# Design review: an antibody Fv against a 2Fe-2S ferredoxin-type protein

The starting design was an antibody Fv modelled against the strands, a helix and nearby loops of a 2Fe-2S ferredoxin-type domain-containing protein from Acidobacteriota.

Target: MFATPPAEIFEPYERLIPIEVLGRVVYVPENNVILRGFQFLDMEGISYGDFCWNGDCTNCQIRYFRPGEDRERPALSCRIRVREGMRIVGLSPHIRLRCLSGSEPPSSLTAASG

Starting design: VH: QVQLVQSGAEVKKPGASVKVSCKASGYTYTDYYINWMRQAPGQGLEWMGWINTKSGSTTYADKFQGRVTFTLDTSISTAYMELSRLRSDDTAVYYCARENLRRLPIFDYWGQGTLVTVSS VL: DVVMTQSPLSLPVTLGQPASISCRSSQSLLVSDGINLLHWYLQKPGQSPQLLIYLASKRASGVPDRFSGSGSGTDFTLKISRVEAEDVGVYYCMQIFILPATFGQGTKLEIK

Predicted structure:
Amino acid sequence: MFATPPAEIFEPYERLIPIEVLGRVVYVPENNVILRGFQFLDMEGISYGDFCWNGDCTNCQIRYFRPGEDRERPALSCRIRVREGMRIVGLSPHIRLRCLSGSEPPSSLTAASG
Amino acid sequence: QVQLVQSGAEVKKPGASVKVSCKASGYTYTDYYINWMRQAPGQGLEWMGWINTKSGSTTYADKFQGRVTFTLDTSISTAYMELSRLRSDDTAVYYCARENLRRLPIFDYWGQGTLVTVSS
Amino acid sequence: DVVMTQSPLSLPVTLGQPASISCRSSQSLLVSDGINLLHWYLQKPGQSPQLLIYLASKRASGVPDRFSGSGSGTDFTLKISRVEAEDVGVYYCMQIFILPATFGQGTKLEIK
Repeated sequence: MFATPPAEIFEPYERLIPIEVLGRVVYVPENNVILRGFQFLDMEGISYGDFCWNGDCTNCQIRYFRPGEDRERPALSCRIRVREGMRIVGLSPHIRLRCLSGSEPPSSLTAASG
Repeated sequence: QVQLVQSGAEVKKPGASVKVSCKASGYTYTDYYINWMRQAPGQGLEWMGWINTKSGSTTYADKFQGRVTFTLDTSISTAYMELSRLRSDDTAVYYCARENLRRLPIFDYWGQGTLVTVSS
Repeated sequence: DVVMTQSPLSLPVTLGQPASISCRSSQSLLVSDGINLLHWYLQKPGQSPQLLIYLASKRASGVPDRFSGSGSGTDFTLKISRVEAEDVGVYYCMQIFILPATFGQGTKLEIK
């Protein structure tokens, strides 16, 4: 059953661009806010998360570096657009990305799955 | 017509280094990353890493970290891969490929390959 | 790392007959926009690899329509409806969803 196609929630994009999230390089759609990029990576984890999507709450908070800069910044990921080469180094506990569950070194069993 | 032309075959002794070039033509060089792969005789393909042709930023596969260096000469649209402290199991065909970030992340054009033979 | 597992590794086929190659990934390659970040390459004898199918099901420019890709998530299939002599070579599936980019072991297609 396809009641709502996922593509309609993303702003139009021509490229998937690389960003770094907690030390892992992933590709996300350009022209979208960072939280939407996380939703691209893990639709269920983000769609069912406790997010306002309008900046009223802080549940989407991240810490990151702009491309080519060495100053760590806080941001609301629902308000800041992705940029090629940005490095996200901290995620609110409300942000769960199953594809990036490598916050601890992978075991031999985890390496076999990944 | 997009074209990636690599330097010629090399024979090296263990412990030496090799530098393979990859000259691109037919497109806007800085719009696409260059990726490097290798293929040992009779074996499959192995990714070595990429270089961002606009910024010079690199990512290396863990296996090659510390032994491989990617560089650029953007004035002649050329990427280089240098592999040091060569061993006999580094004998392989080395490929460059263009990563198409303008559409989706795929390797749409490949160089012809460079055979590097490491033998005593 | 994402492990890509192909089967069969050797595929002898009679000219004009169909062929099917399977690729399984150790984690889902399906992202939210309905996109599967899985690609197929063909390496003909003595040549470099060439892109065949991208995003699981889209044919690259110049690829005949006898080639098709299908599947989603962790299970993908490349099919050739009628094998021709020029189809001989090694077929690889590949992902670049999460670095490092990884390839399957390869499936060698031969005419028997």

Numbering is sequential along each chain. Heavy CDR3 covered target L16 and Y27, while heavy Y33 reached target P18 and E84. Light CDR1 sat around target F40 in the helix, and light CDR3 lay against target V25, V26, L41 and C99. All structures and binding changes here are a model's predictions, not measurements. Each step edited the template, meaning the best design so far.

## 1. Heavy Y33→E

Heavy Y33→E was computed to be strongly unfavorable. The tyrosine, in CDR1, had rested on target P18 and hydrogen-bonded to target E84, and the variant could not be placed reliably. Glutamate probably gave up the ring's packing while bringing two negative charges together.

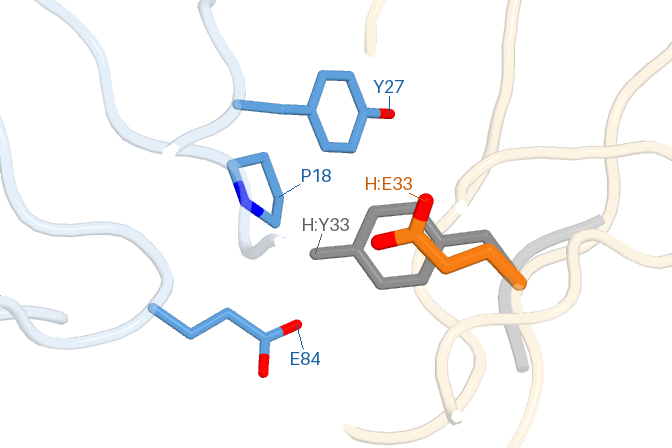
Heavy Y33→E overlaid on the earlier pose, with the old side chain gray, the new one orange and target P18, Y27 and E84 blue. The close-ups each come from a single predicted structure, whose polar contacts are dashed; a bond that most other predictions lack is treated as absent in the text.

## 2. Heavy R103→D / light V31→P

Together, heavy R103→D / light V31→P were predicted to be very unfavorable. Heavy R103 had only grazed target E14, and light V31 had leaned on target F40. No dependable pose emerged. Aspartate may have repelled target E14, or proline may have distorted light CDR1.

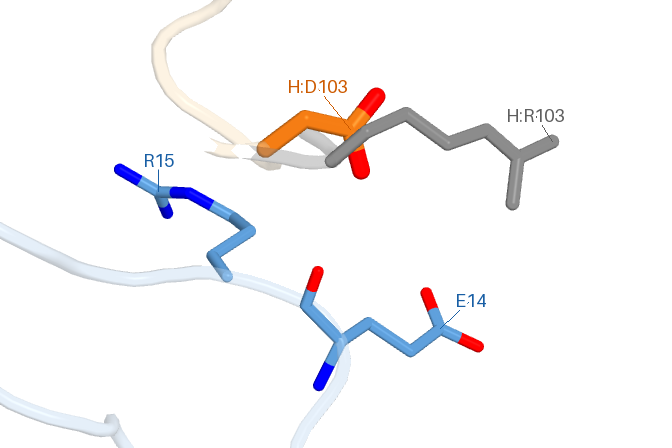
Heavy R103→D overlaid on the earlier pose beside target E14 and R15.

## 3. Heavy P105→L / light I98→Y

The prediction for heavy P105→L / light I98→Y was sharply unfavorable. Heavy P105 had contacted target L16 and Y27, and light I98 had contacted target V26 and C99. Tyrosine may have been too bulky for the isoleucine's site, but the variant's placement was too uncertain to tell.

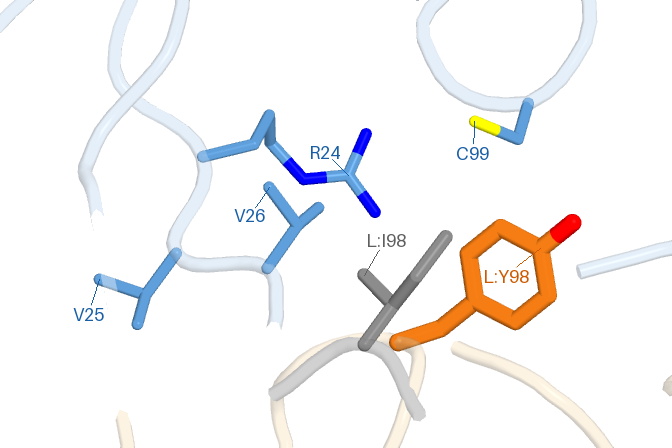
Light I98→Y overlaid on the earlier pose near target R24, V25, V26 and C99.

## 4. Heavy L101→R

Heavy L101→R was computed to be highly unfavorable. This CDR3 leucine had lain against target Y27, and with arginine the model found no reliable arrangement. A long, positive side chain plausibly suited the site poorly, given nearby target R15.

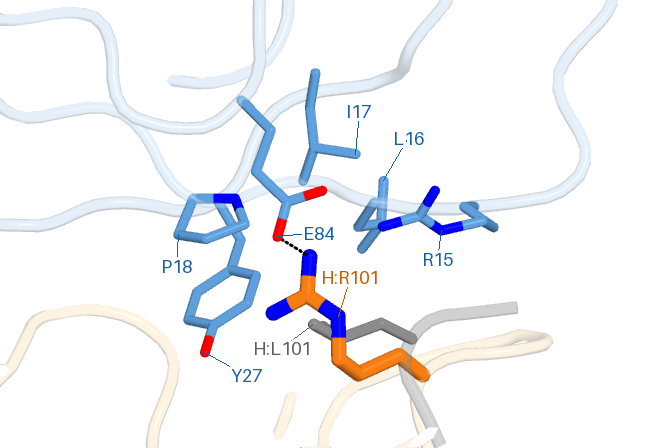
Heavy L101→R with target R15, L16, P18 and Y27.

## 5. Heavy P105→L / light S32→G

Heavy P105→L / light S32→G was computed to be favorable and became the template. Heavy L105 kept the proline's partners, target L16 and Y27. Light G32 gave up the serine's packing on target F10, F40 and M43 and its side-chain hydrogen bonds to the helix backbone, retaining only the backbone bond with target F40. Light L99 also gained contact with target Y27.

Leucine may have filled the hydrophobic patch better, or glycine may have eased the loop's fit against the helix; neither was tested alone. The leucine's acceptance here suggests that light I98→Y was the trouble in step 3.

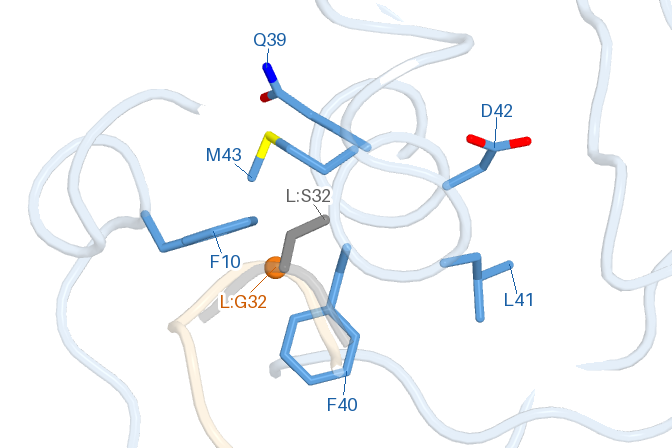
Light S32→G beside target F10, Q39, F40 and M43.

## 6. Heavy L101→Q / light Q27→Y

The model rated heavy L101→Q / light Q27→Y favorable, and both edits were carried forward. Heavy Q101 preserved the packing on target Y27 and a backbone bond with target L16, adding a hydrogen bond to target R15. Unlike arginine, neutral glutamine can accept such a bond, which may explain their different fates.

Light Y27 traded the glutamine's hydrogen bond to the target C99 backbone for one to the target L41 backbone, and rested on target R98 as well as C99. Light I98 exchanged contact with target C99 for R24. Either edit could have supplied the gain.

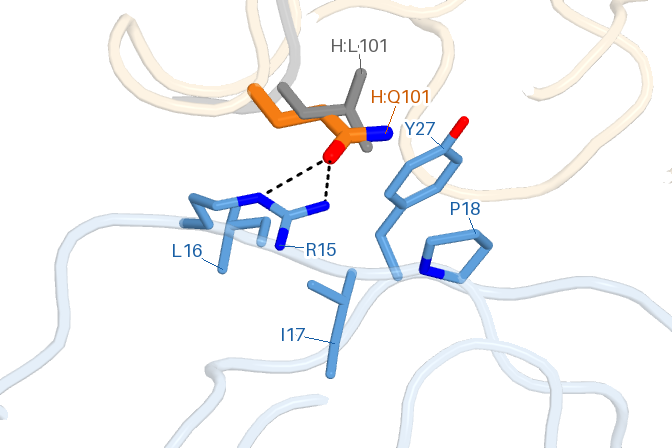
Heavy L101→Q with target R15, L16 and Y27.

## 7. Heavy L104→G

On its own, heavy L104→G was computed to be favorable, so it joined the template. The leucine had pressed against target L16, which glycine hardly reached. Heavy R102 gained packing on target E14, while light D33 lost packing on target Y13. A more flexible heavy CDR3 may have let neighboring residues settle better.

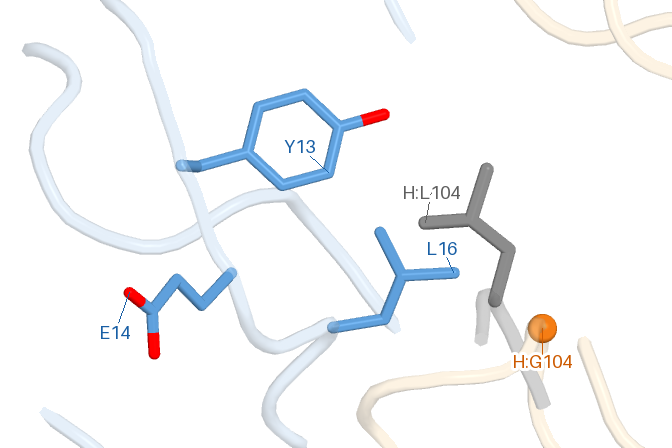
Heavy L104→G near target Y13, E14 and L16.

## 8. Heavy Y33→G / light Y27→Q

Heavy Y33→G / light Y27→Q was predicted to be markedly unfavorable. Heavy G33 lost the tyrosine's hold on target P18 and E84. Light Q27 again bonded to the target C99 backbone, without the ring's packing. The pose shifted, and heavy W50 lost its hydrogen bond to target Y27. Removing either ring could have loosened the interface.

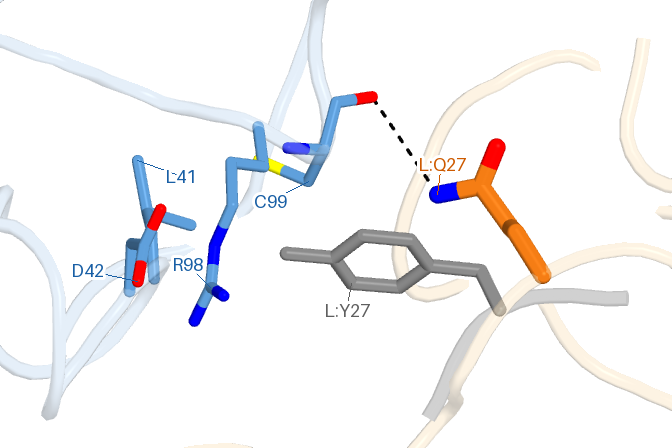
Light Y27→Q with target L41, D42, R98 and C99.

## 9. Heavy E99→G / light L99→S

For heavy E99→G / light L99→S, the computed effect was strongly unfavorable. Heavy G99 lost both the hydrogen bond and the packing with target Y27. Light S99 held on to target V25 but no longer engaged target R24 or Y27. Heavy Q101 also left target Y27, so the cost probably came from uncovering that ring on several sides.

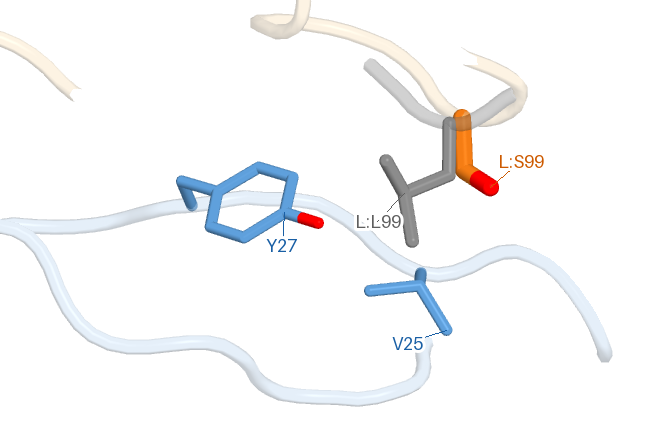
Light L99→S beside target V25 and Y27.

## 10. Light V31→M / light D33→W

Light V31→M / light D33→W was computed to be roughly neutral, leaving the template unchanged. Light M31 reached target L41 in addition to F40. Light W33 still touched target F10 but lost the aspartate's contact with target F40 and hydrogen bond to target Y13. Gains and losses may have cancelled.

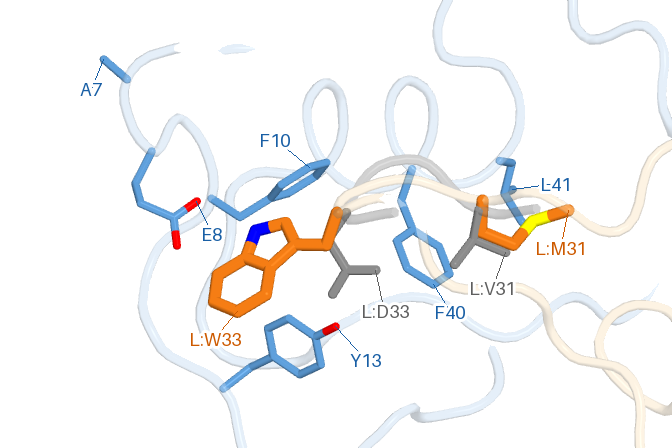
Light V31→M / light D33→W with target F10, Y13, F40 and L41.

## 11. Heavy E99→V / heavy R102→K

The model judged heavy E99→V / heavy R102→K very unfavorable. Heavy K102 kept the arginine's salt bridge to target E14 and its packing on target E14 and R15, whereas heavy V99 lost target Y27. The pose moved, drawing heavy Y33 and W50 off target P18. The missing glutamate is the likelier cause, though it was not isolated.

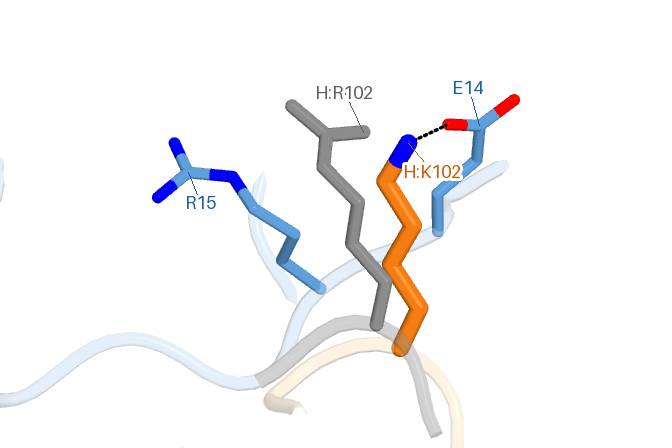
Heavy R102→K beside target E14 and R15.

## 12. Heavy L105→F / light F97→I

Heavy L105→F / light F97→I was computed to be unfavorable by a wide margin. Heavy L105 had covered target L16 and Y27, while light F97 had rested on target F40 and L41 and shared a backbone bond with target Y27. Without a trustworthy pose, crowding by phenylalanine and poorer coverage by isoleucine remain conjectures.

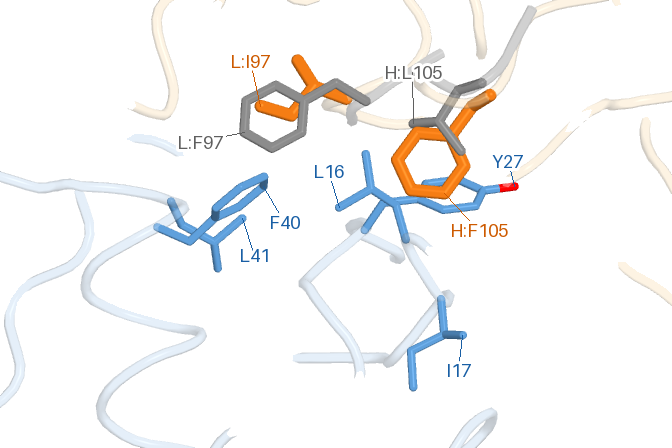
Heavy L105→F / light F97→I overlaid on the earlier pose with target L16, Y27, F40 and L41.

## 13. Heavy E99→D / light F97→V

Pairing heavy E99→D / light F97→V gave a highly unfavorable prediction. Heavy D99 kept the charge but lost steady contact with target Y27, perhaps for lack of reach. Light V97 merely brushed target V26, forfeiting the phenylalanine's packing and backbone bond. In the shifted pose, heavy Q101 also lost its hydrogen bond to target R15.

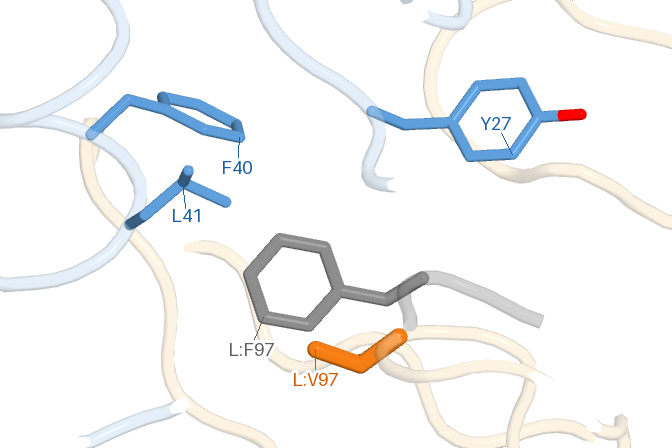
Light F97→V with target Y27, F40 and L41.

## 14. Heavy R102→D / light Y27→Q

Heavy R102→D / light Y27→Q was computed to be strongly unfavorable. Heavy D102 lost the salt bridge to target E14 and scarcely met target R15, despite their opposite charges. Light Q27 only skimmed target R24 and C99, and the pose shifted. Either the charge reversal or the lost ring could be responsible.

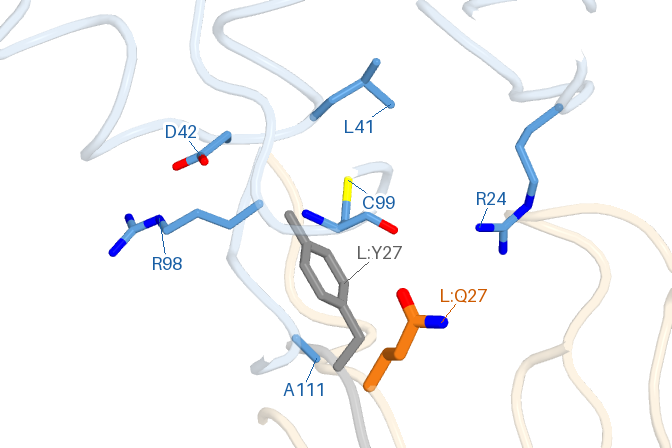
Light Y27→Q near target R24, L41, R98 and C99.

## The best design and what the target wants

The best design came from step 7 and was predicted to bind far better than the start. It carried heavy L101→Q / L104→G / P105→L and light Q27→Y / S32→G.

Final design: VH: QVQLVQSGAEVKKPGASVKVSCKASGYTYTDYYINWMRQAPGQGLEWMGWINTKSGSTTYADKFQGRVTFTLDTSISTAYMELSRLRSDDTAVYYCARENQRRGLIFDYWGQGTLVTVSS VL: DVVMTQSPLSLPVTLGQPASISCRSSYSLLVGDGINLLHWYLQKPGQSPQLLIYLASKRASGVPDRFSGSGSGTDFTLKISRVEAEDVGVYYCMQIFILPATFGQGTKLEIK

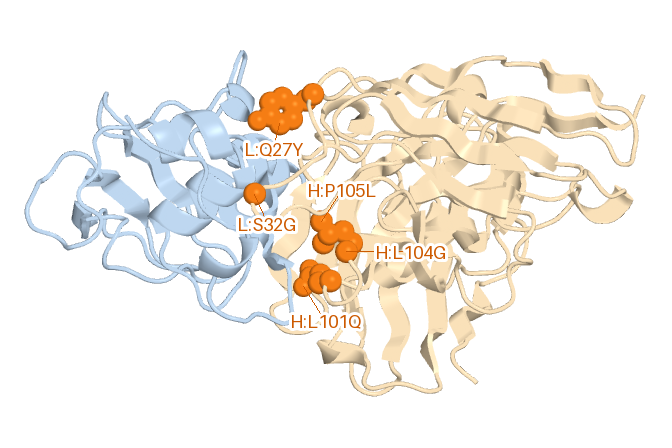
The final complex, with the target pale blue, the binder pale orange and side chains that differ from the start as orange spheres.

The predictions favor surrounding target Y27, with glutamate at heavy 99 for a hydrogen bond and leucines at heavy 105 and light 99 for packing. They also favor aromatic rings at heavy 33 against target P18 and E84, at light 97 against target F40 and L41, and at light 27 against target R98 and C99. Along target E14 to L16, the preferred pattern is neutral, polar heavy Q101, a positive heavy 102 and glycine at heavy 104. By the helix, glycine suited light 32, and light 31 and 33 tolerated larger residues together.

Single edits argue against glutamate at heavy 33 and arginine at heavy 101, and for glycine at heavy 104. The other preferences rest on paired edits and are less certain. With that caveat, the predictions discourage shortening heavy E99 or light L99, removing the interface rings, placing acids at heavy 102 or 103, putting proline at light 31, and adding aromatic bulk at heavy 105 or light 98.